The site on this DUF3906 family protein from Bacillales posed a problem of mixed chemistry. A helix and a neighbouring strand displayed greasy side chains among charged ones, many of them acidic. A binder had to cover the nonpolar surface without stranding charges or backbone groups away from water.

Target sequence: MSKQEELFLYRVQVKEETKGTMYIVVLAPSDEKAFAFAEQELERHMIVTPKVKEWLLLEKRRVHSGSGYVIDPTETE

Starting nanobody (VHH): QVQLQESGGGSVQAGGSLKLSCAASGRLSRNYAMGWFRQAPGQDREFVATILWSGTRFYADSVKGRFTISRDNAKNTGYLQMNSLKPEDTAVYYCAAHPWSADDDSTEDDYWGQGTQVTVSS

Residues are numbered sequentially along each chain, not by an antibody scheme. Every structure and binding verdict here was computed, and none was measured. Each design was made from, and compared with, the best design so far, and all swaps were in the binder.

## Design 1: R57Y and S101P

R57, in the binder's CDR2 loop, bonded backbone to backbone with target W55, while S101 in CDR3 made a backbone hydrogen bond to target K33. The binder was altered by R57Y and S101P, and its predicted grip loosened.

No reliable pose emerged. Proline may have distorted CDR3, but the paired swaps left the cause open. Neither was kept.

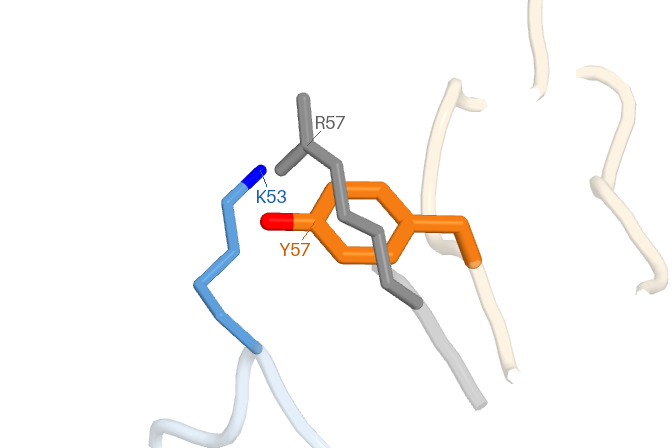
R57Y near target K53, with the old side chain gray, the new one orange and target residues blue, as in all close-ups. Dashes in these pictures mark polar contacts in a single prediction; the text follows the consensus of the predictions, so the two can differ.

## Design 2: Y59K

Y59 in CDR2 rested against target E54 and paired its backbone with target W55 and L57. When Y59K was introduced, the computed verdict was improvement.

K59 preserved the pairing, lay against target E54 and L56, and formed a salt bridge with E54, as binder R57 now did too. A long, flexible side chain probably suited this strand, with its positive tip a possible bonus. Y59K was carried forward.

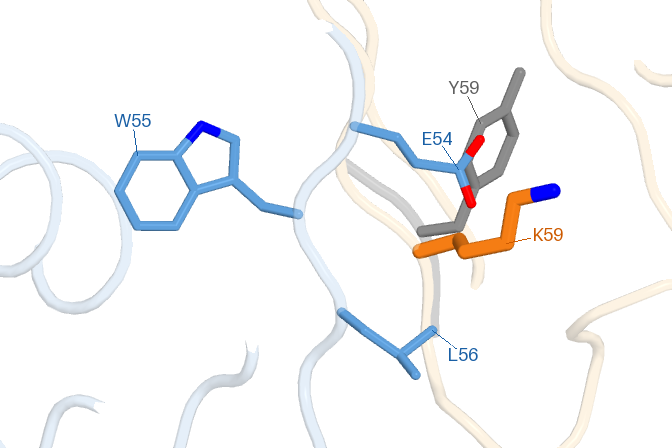
Y59K beside target E54, W55 and L56.

## Design 3: K59P and S101A

K59P replaced the lysine running along the target strand, and S101A trimmed the serine whose backbone held target K33. Together they left a much weaker predicted binder.

The complex could not be placed with confidence. Proline has no amide hydrogen and fits strands poorly, so it plausibly broke the backbone pairing, though alanine may have contributed. Both were dropped.

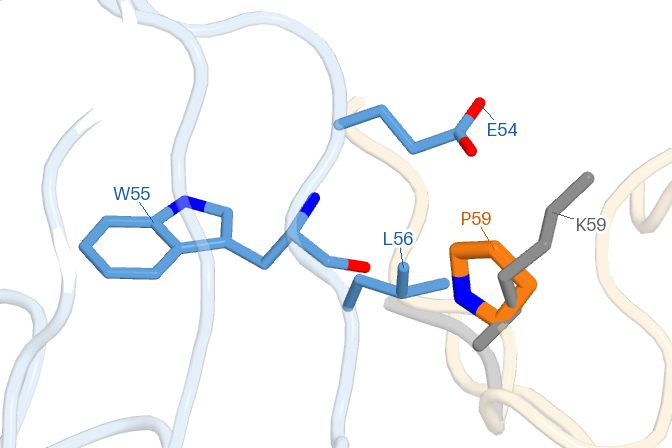
K59P laid onto the earlier design's pose, with target E54, W55 and L56.

## Design 4: F58Y

F58 in CDR2 nestled against target F35, E39 and W55. F58Y added a hydroxyl to its ring, and the modelled grip slackened.

Y58 kept those neighbours and hydrogen-bonded to E39. However, binder W100 lost its own bond to E39 and its contact with target A36, and S101 let go of target K33. The new bond apparently came at CDR3's expense, so phenylalanine stayed.

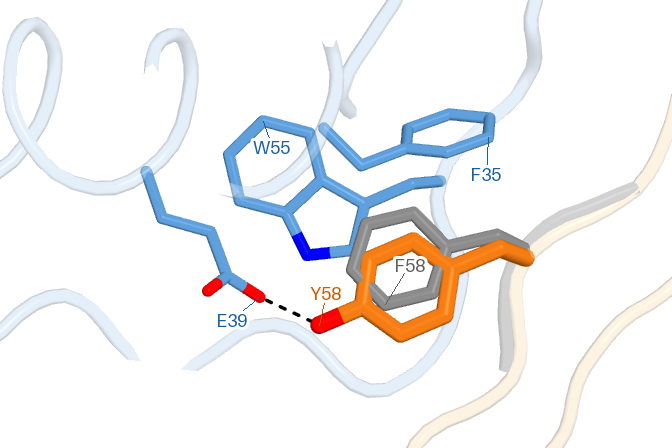
F58Y among target F35, E39 and W55.

## Design 5: S101V

S101 reached target K33 through its backbone. With S101V introduced on its own, the prediction was impaired binding.

V101 only grazed target A36, and the bond to K33 was gone. A side chain can govern a backbone contact by shaping its loop, and branched valine may have disfavoured the shape that serine allowed. S101 was retained.

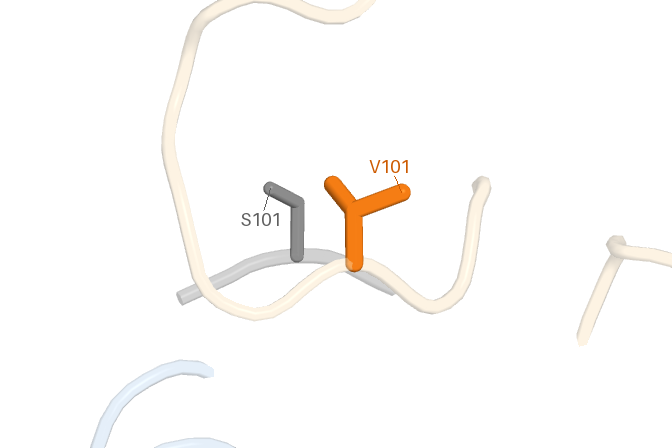
S101V, with no target residue close enough to be drawn.

## Design 6: R57Y

By now R57 paired its backbone with target K53 and W55 and formed a salt bridge to target E54. R57Y alone left a binder predicted to be about equally good.

Y57 maintained the pairing, leaned on K53 and E54, and hydrogen-bonded to E54, while binder T50 met target F35. These contacts seemingly offset the lost salt bridge, which cast suspicion on the proline in design 1. With no gain, R57 stayed.

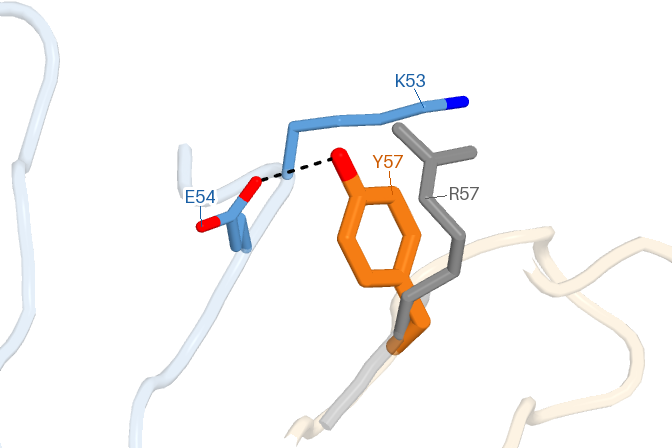
R57Y next to target K53 and E54.

## Design 7: H98R and A102V

In CDR3, H98 lay against target E32, and A102 against target A36 and F37. The binder was altered by H98R and A102V, and its computed hold tightened.

R98 added a salt bridge to E32, while V102 covered the same nonpolar patch as alanine. Binder T50 and T56 gained contacts with target F35 and E39 respectively. Framework residues F37 and F47 drew away from target E32 and D31, and R57 lost its pairing with target K53. Better charge matching, fuller packing or both could explain the gain. Both swaps were carried forward.

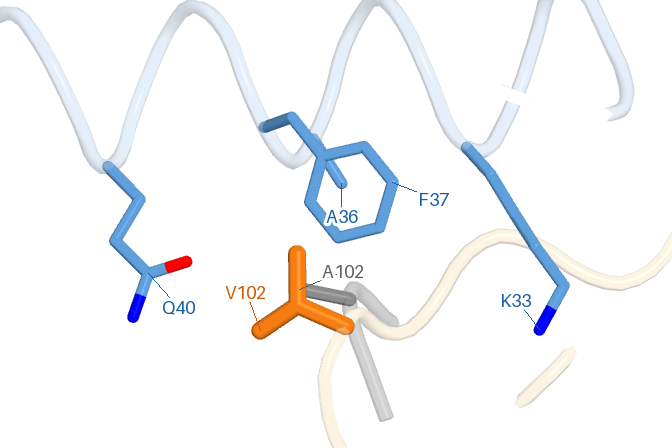
A102V with target K33, A36, F37 and Q40.

## Design 8: L52K and W100I

L52 in CDR2 scarcely reached target E39, while W100 in CDR3 sat on target E32 and A36. Once L52K and W100I were introduced, the predicted verdict was a large improvement.

K52 formed a salt bridge with E39, and I100 fitted against target E32, F35 and A36. Binder T56 lost its contacts, but F58 met E39, and R57 and S101 made backbone bonds to target K53 and K33 respectively. Lysine probably gave the acid a partner that leucine could not, and the smaller isoleucine may have let CDR3 settle. Their shares could not be separated here, and both were kept.

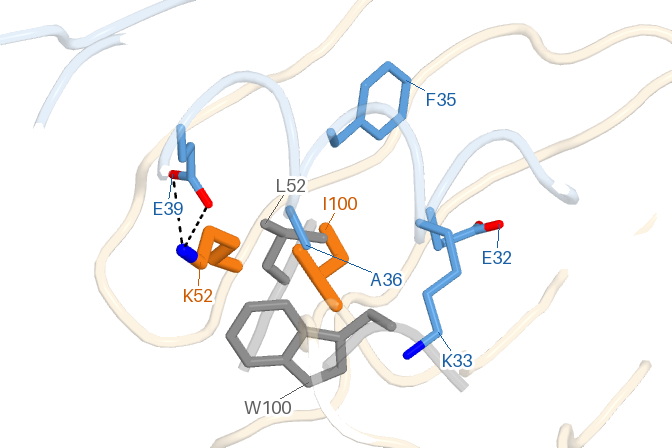
W100I and L52K with target E32, K33, F35, A36 and E39.

## Design 9: S101F

S101 again held target K33 by its backbone. S101F put an aromatic ring there and left a far weaker binder in the prediction.

F101 merely brushed target A36 and made no bond to K33. Binder V102 also lost its backbone bond to K33, and I100 came off target F35 and A36. As with valine, a bulkier, nonpolar residue seemed to unseat the loop. The swap was discarded.

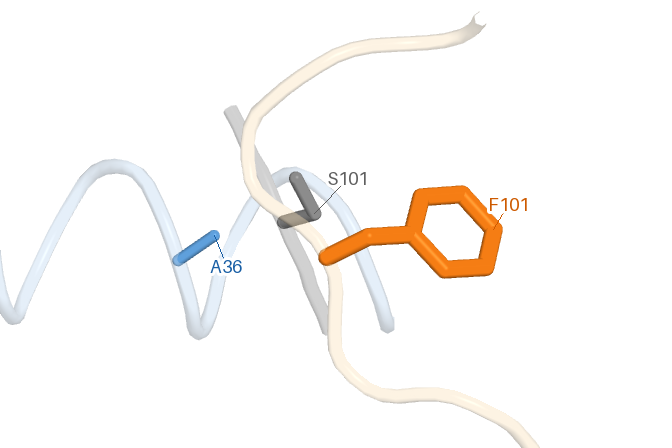
S101F near target A36.

## Design 10: R57Y and P99L

R57 paired with the target strand and formed a salt bridge to its E54, whereas P99 in CDR3 hardly touched target E32. With R57Y and P99L, the modelled grip stayed much as it was.

Y57 behaved as in design 6, and L99 remained peripheral. Binder K59 lost its side-chain contacts with target E54 and L56, suggesting that salt bridges along this strand were replaceable while the backbone pairing survived. Neither swap was adopted.

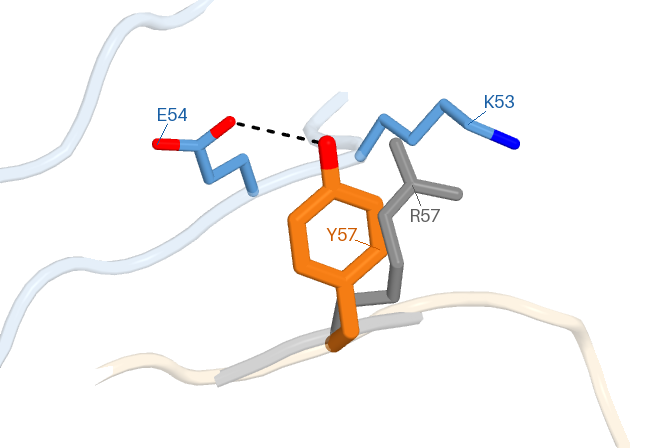
R57Y alongside target K53 and E54.

## Design 11: K52Y and R98D

K52 and R98 formed salt bridges with target E39 and E32 respectively. When K52Y and R98D were introduced, the computed verdict was severe impairment.

No trustworthy pose was found. Both acids had lost their positive partners, and aspartate would be expected to repel E32, although either swap might have done most of the harm. K52 and R98 remained.

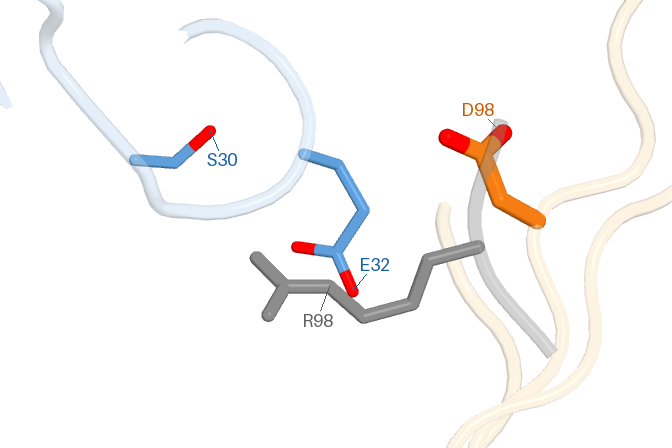
R98D laid onto the earlier design's pose, with target S30 and E32.

## Design 12: F58N

The ring of F58 lay between helix and strand, against target F35, E39 and W55. F58N left a binder expected to be much weaker.

Its position on the target was uncertain. A small, polar amide probably could not replace a ring between aromatic neighbours. Because this swap came alone, it marked position 58 as a likely anchor, and F58 was kept.

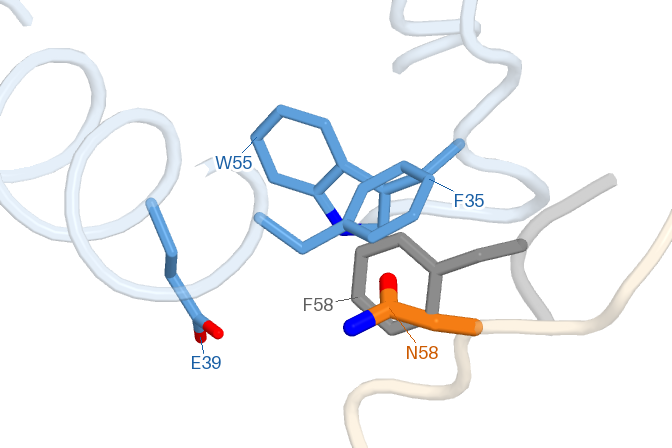
F58N with target F35, E39 and W55.

## Design 13: K59N and D104Q

K59 lay along target E54 and L56 and formed a salt bridge with E54, while D104 in CDR3 formed one with target K33. The binder was altered by K59N and D104Q, and its predicted grip loosened sharply.

N59 retained the backbone pairing and hydrogen-bonded to E54 but no longer packed there. Q104 only skimmed target E5 and K33. Lost packing, lost charge pairing or both may have been responsible. Neither swap was kept.

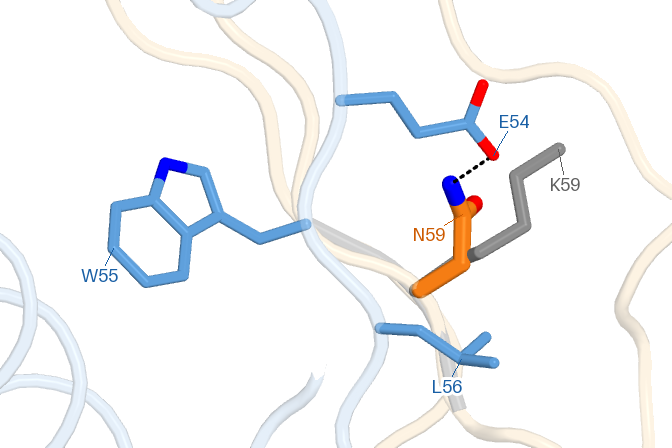
K59N beside target E54, W55 and L56.

## Design 14: K52S

K52 reached across to the target helix for its salt bridge with E39. With K52S introduced, the modelled verdict was a steep decline.

S52 made no lasting contact, and binder I100 slipped off target F35 and A36. This single swap supported the idea that lysine's reach and charge mattered in design 8, perhaps also steadying the packing nearby. K52 stayed.

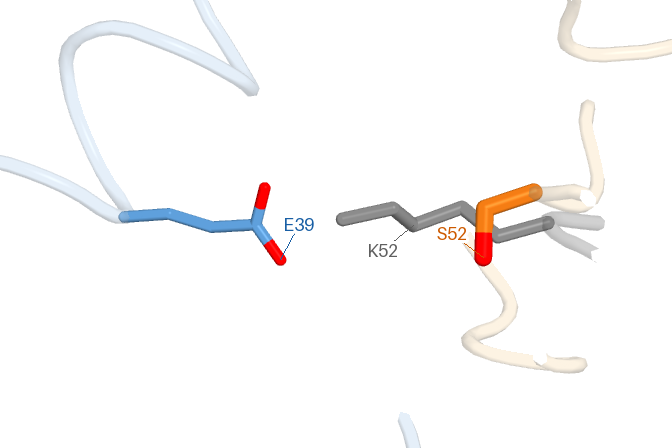
K52S opposite target E39.

## Design 15: T50M and K59L

T50 in CDR2 touched target F35, and K59 contacted target E54 and L56. T50M and K59L left the binder roughly as good, by prediction.

M50 found no stable contact, and binder I100 lost touch with target E32. L59 kept the backbone pairing and rested on E54 without a salt bridge. Position 59 therefore seemed able to manage without a charge, which made D104Q more suspect in design 13, though neither comparison was clean. Both swaps were set aside.

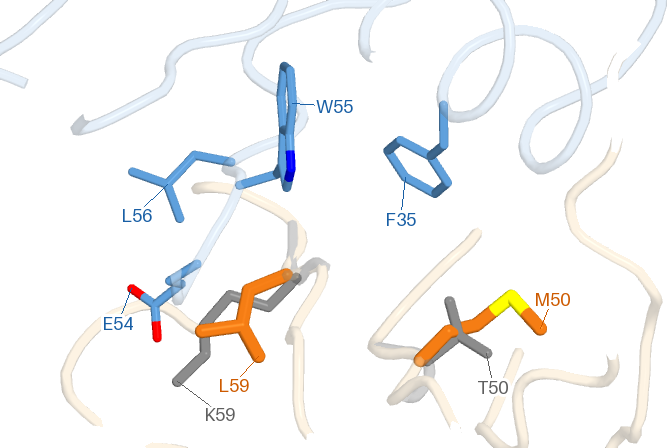
K59L and T50M with target F35, E54, W55 and L56.

## Design 16: F58L and D103E

F58 pressed on target F35, E39 and W55, and D103 in CDR3 made a backbone bond to target K33. After F58L and D103E, the computed hold weakened.

E103 preserved that bond, while L58 contacted target F35, W55, L56 and L57. Binder K52 gained packing on the helix, and F47 shifted from target F35 to D31, but I100 lost target A36 and V102 lost its bond to K33. Leucine may have filled the ring's space imperfectly, although D103E could share the blame. Neither was adopted.

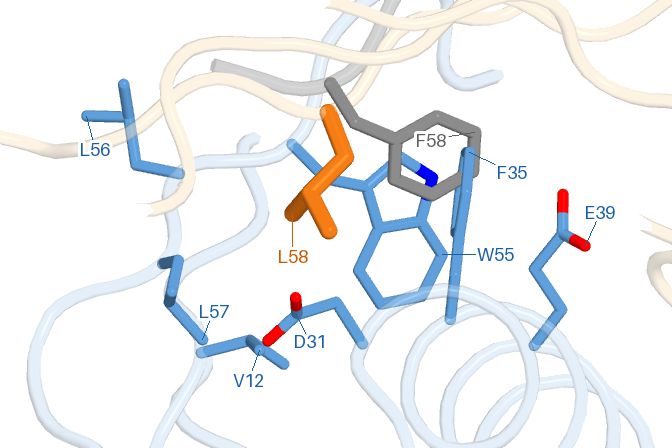
F58L with target V12, D31, F35, E39, W55, L56 and L57.

## The best design and what the predictions favored

Design 8 was the best overall, with a confidently modelled interface and far better predicted binding than the start. It carried L52K, Y59K, H98R, W100I and A102V.

Final sequence: QVQLQESGGGSVQAGGSLKLSCAASGRLSRNYAMGWFRQAPGQDREFVATIKWSGTRFKADSVKGRFTISRDNAKNTGYLQMNSLKPEDTAVYYCAARPISVDDDSTEDDYWGQGTQVTVSS

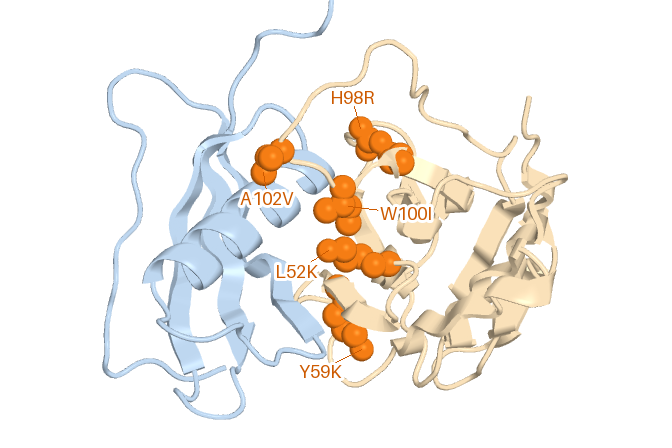
The final complex, with the target pale blue, the binder pale orange and side chains that differ from the start as orange spheres.

Along the target strand, the predictions favored backbone pairing through binder positions 57, 59 and 61, flanked by framework contacts from F47 and K64 and a salt bridge from D44 to target R62. Position 57 accepted arginine or tyrosine, and position 59 did well with lysine and apparently tolerated leucine. Between strand and helix, phenylalanine was the preferred residue at binder position 58, against target F35 and W55.

On the helix, the favored binder offered long positive side chains at 52 and 98 for target E39 and E32, and compact nonpolar ones at 100 and 102 over target F35, A36 and F37. It held target K33 with the CDR3 backbone and the acidic D104. The evidence was firmest for K52, F58 and S101, each tested alone. The predictions argued against shortening K52, making position 58 polar or enlarging S101 and, less certainly, against proline at 59 or 101 and an acid facing target E32.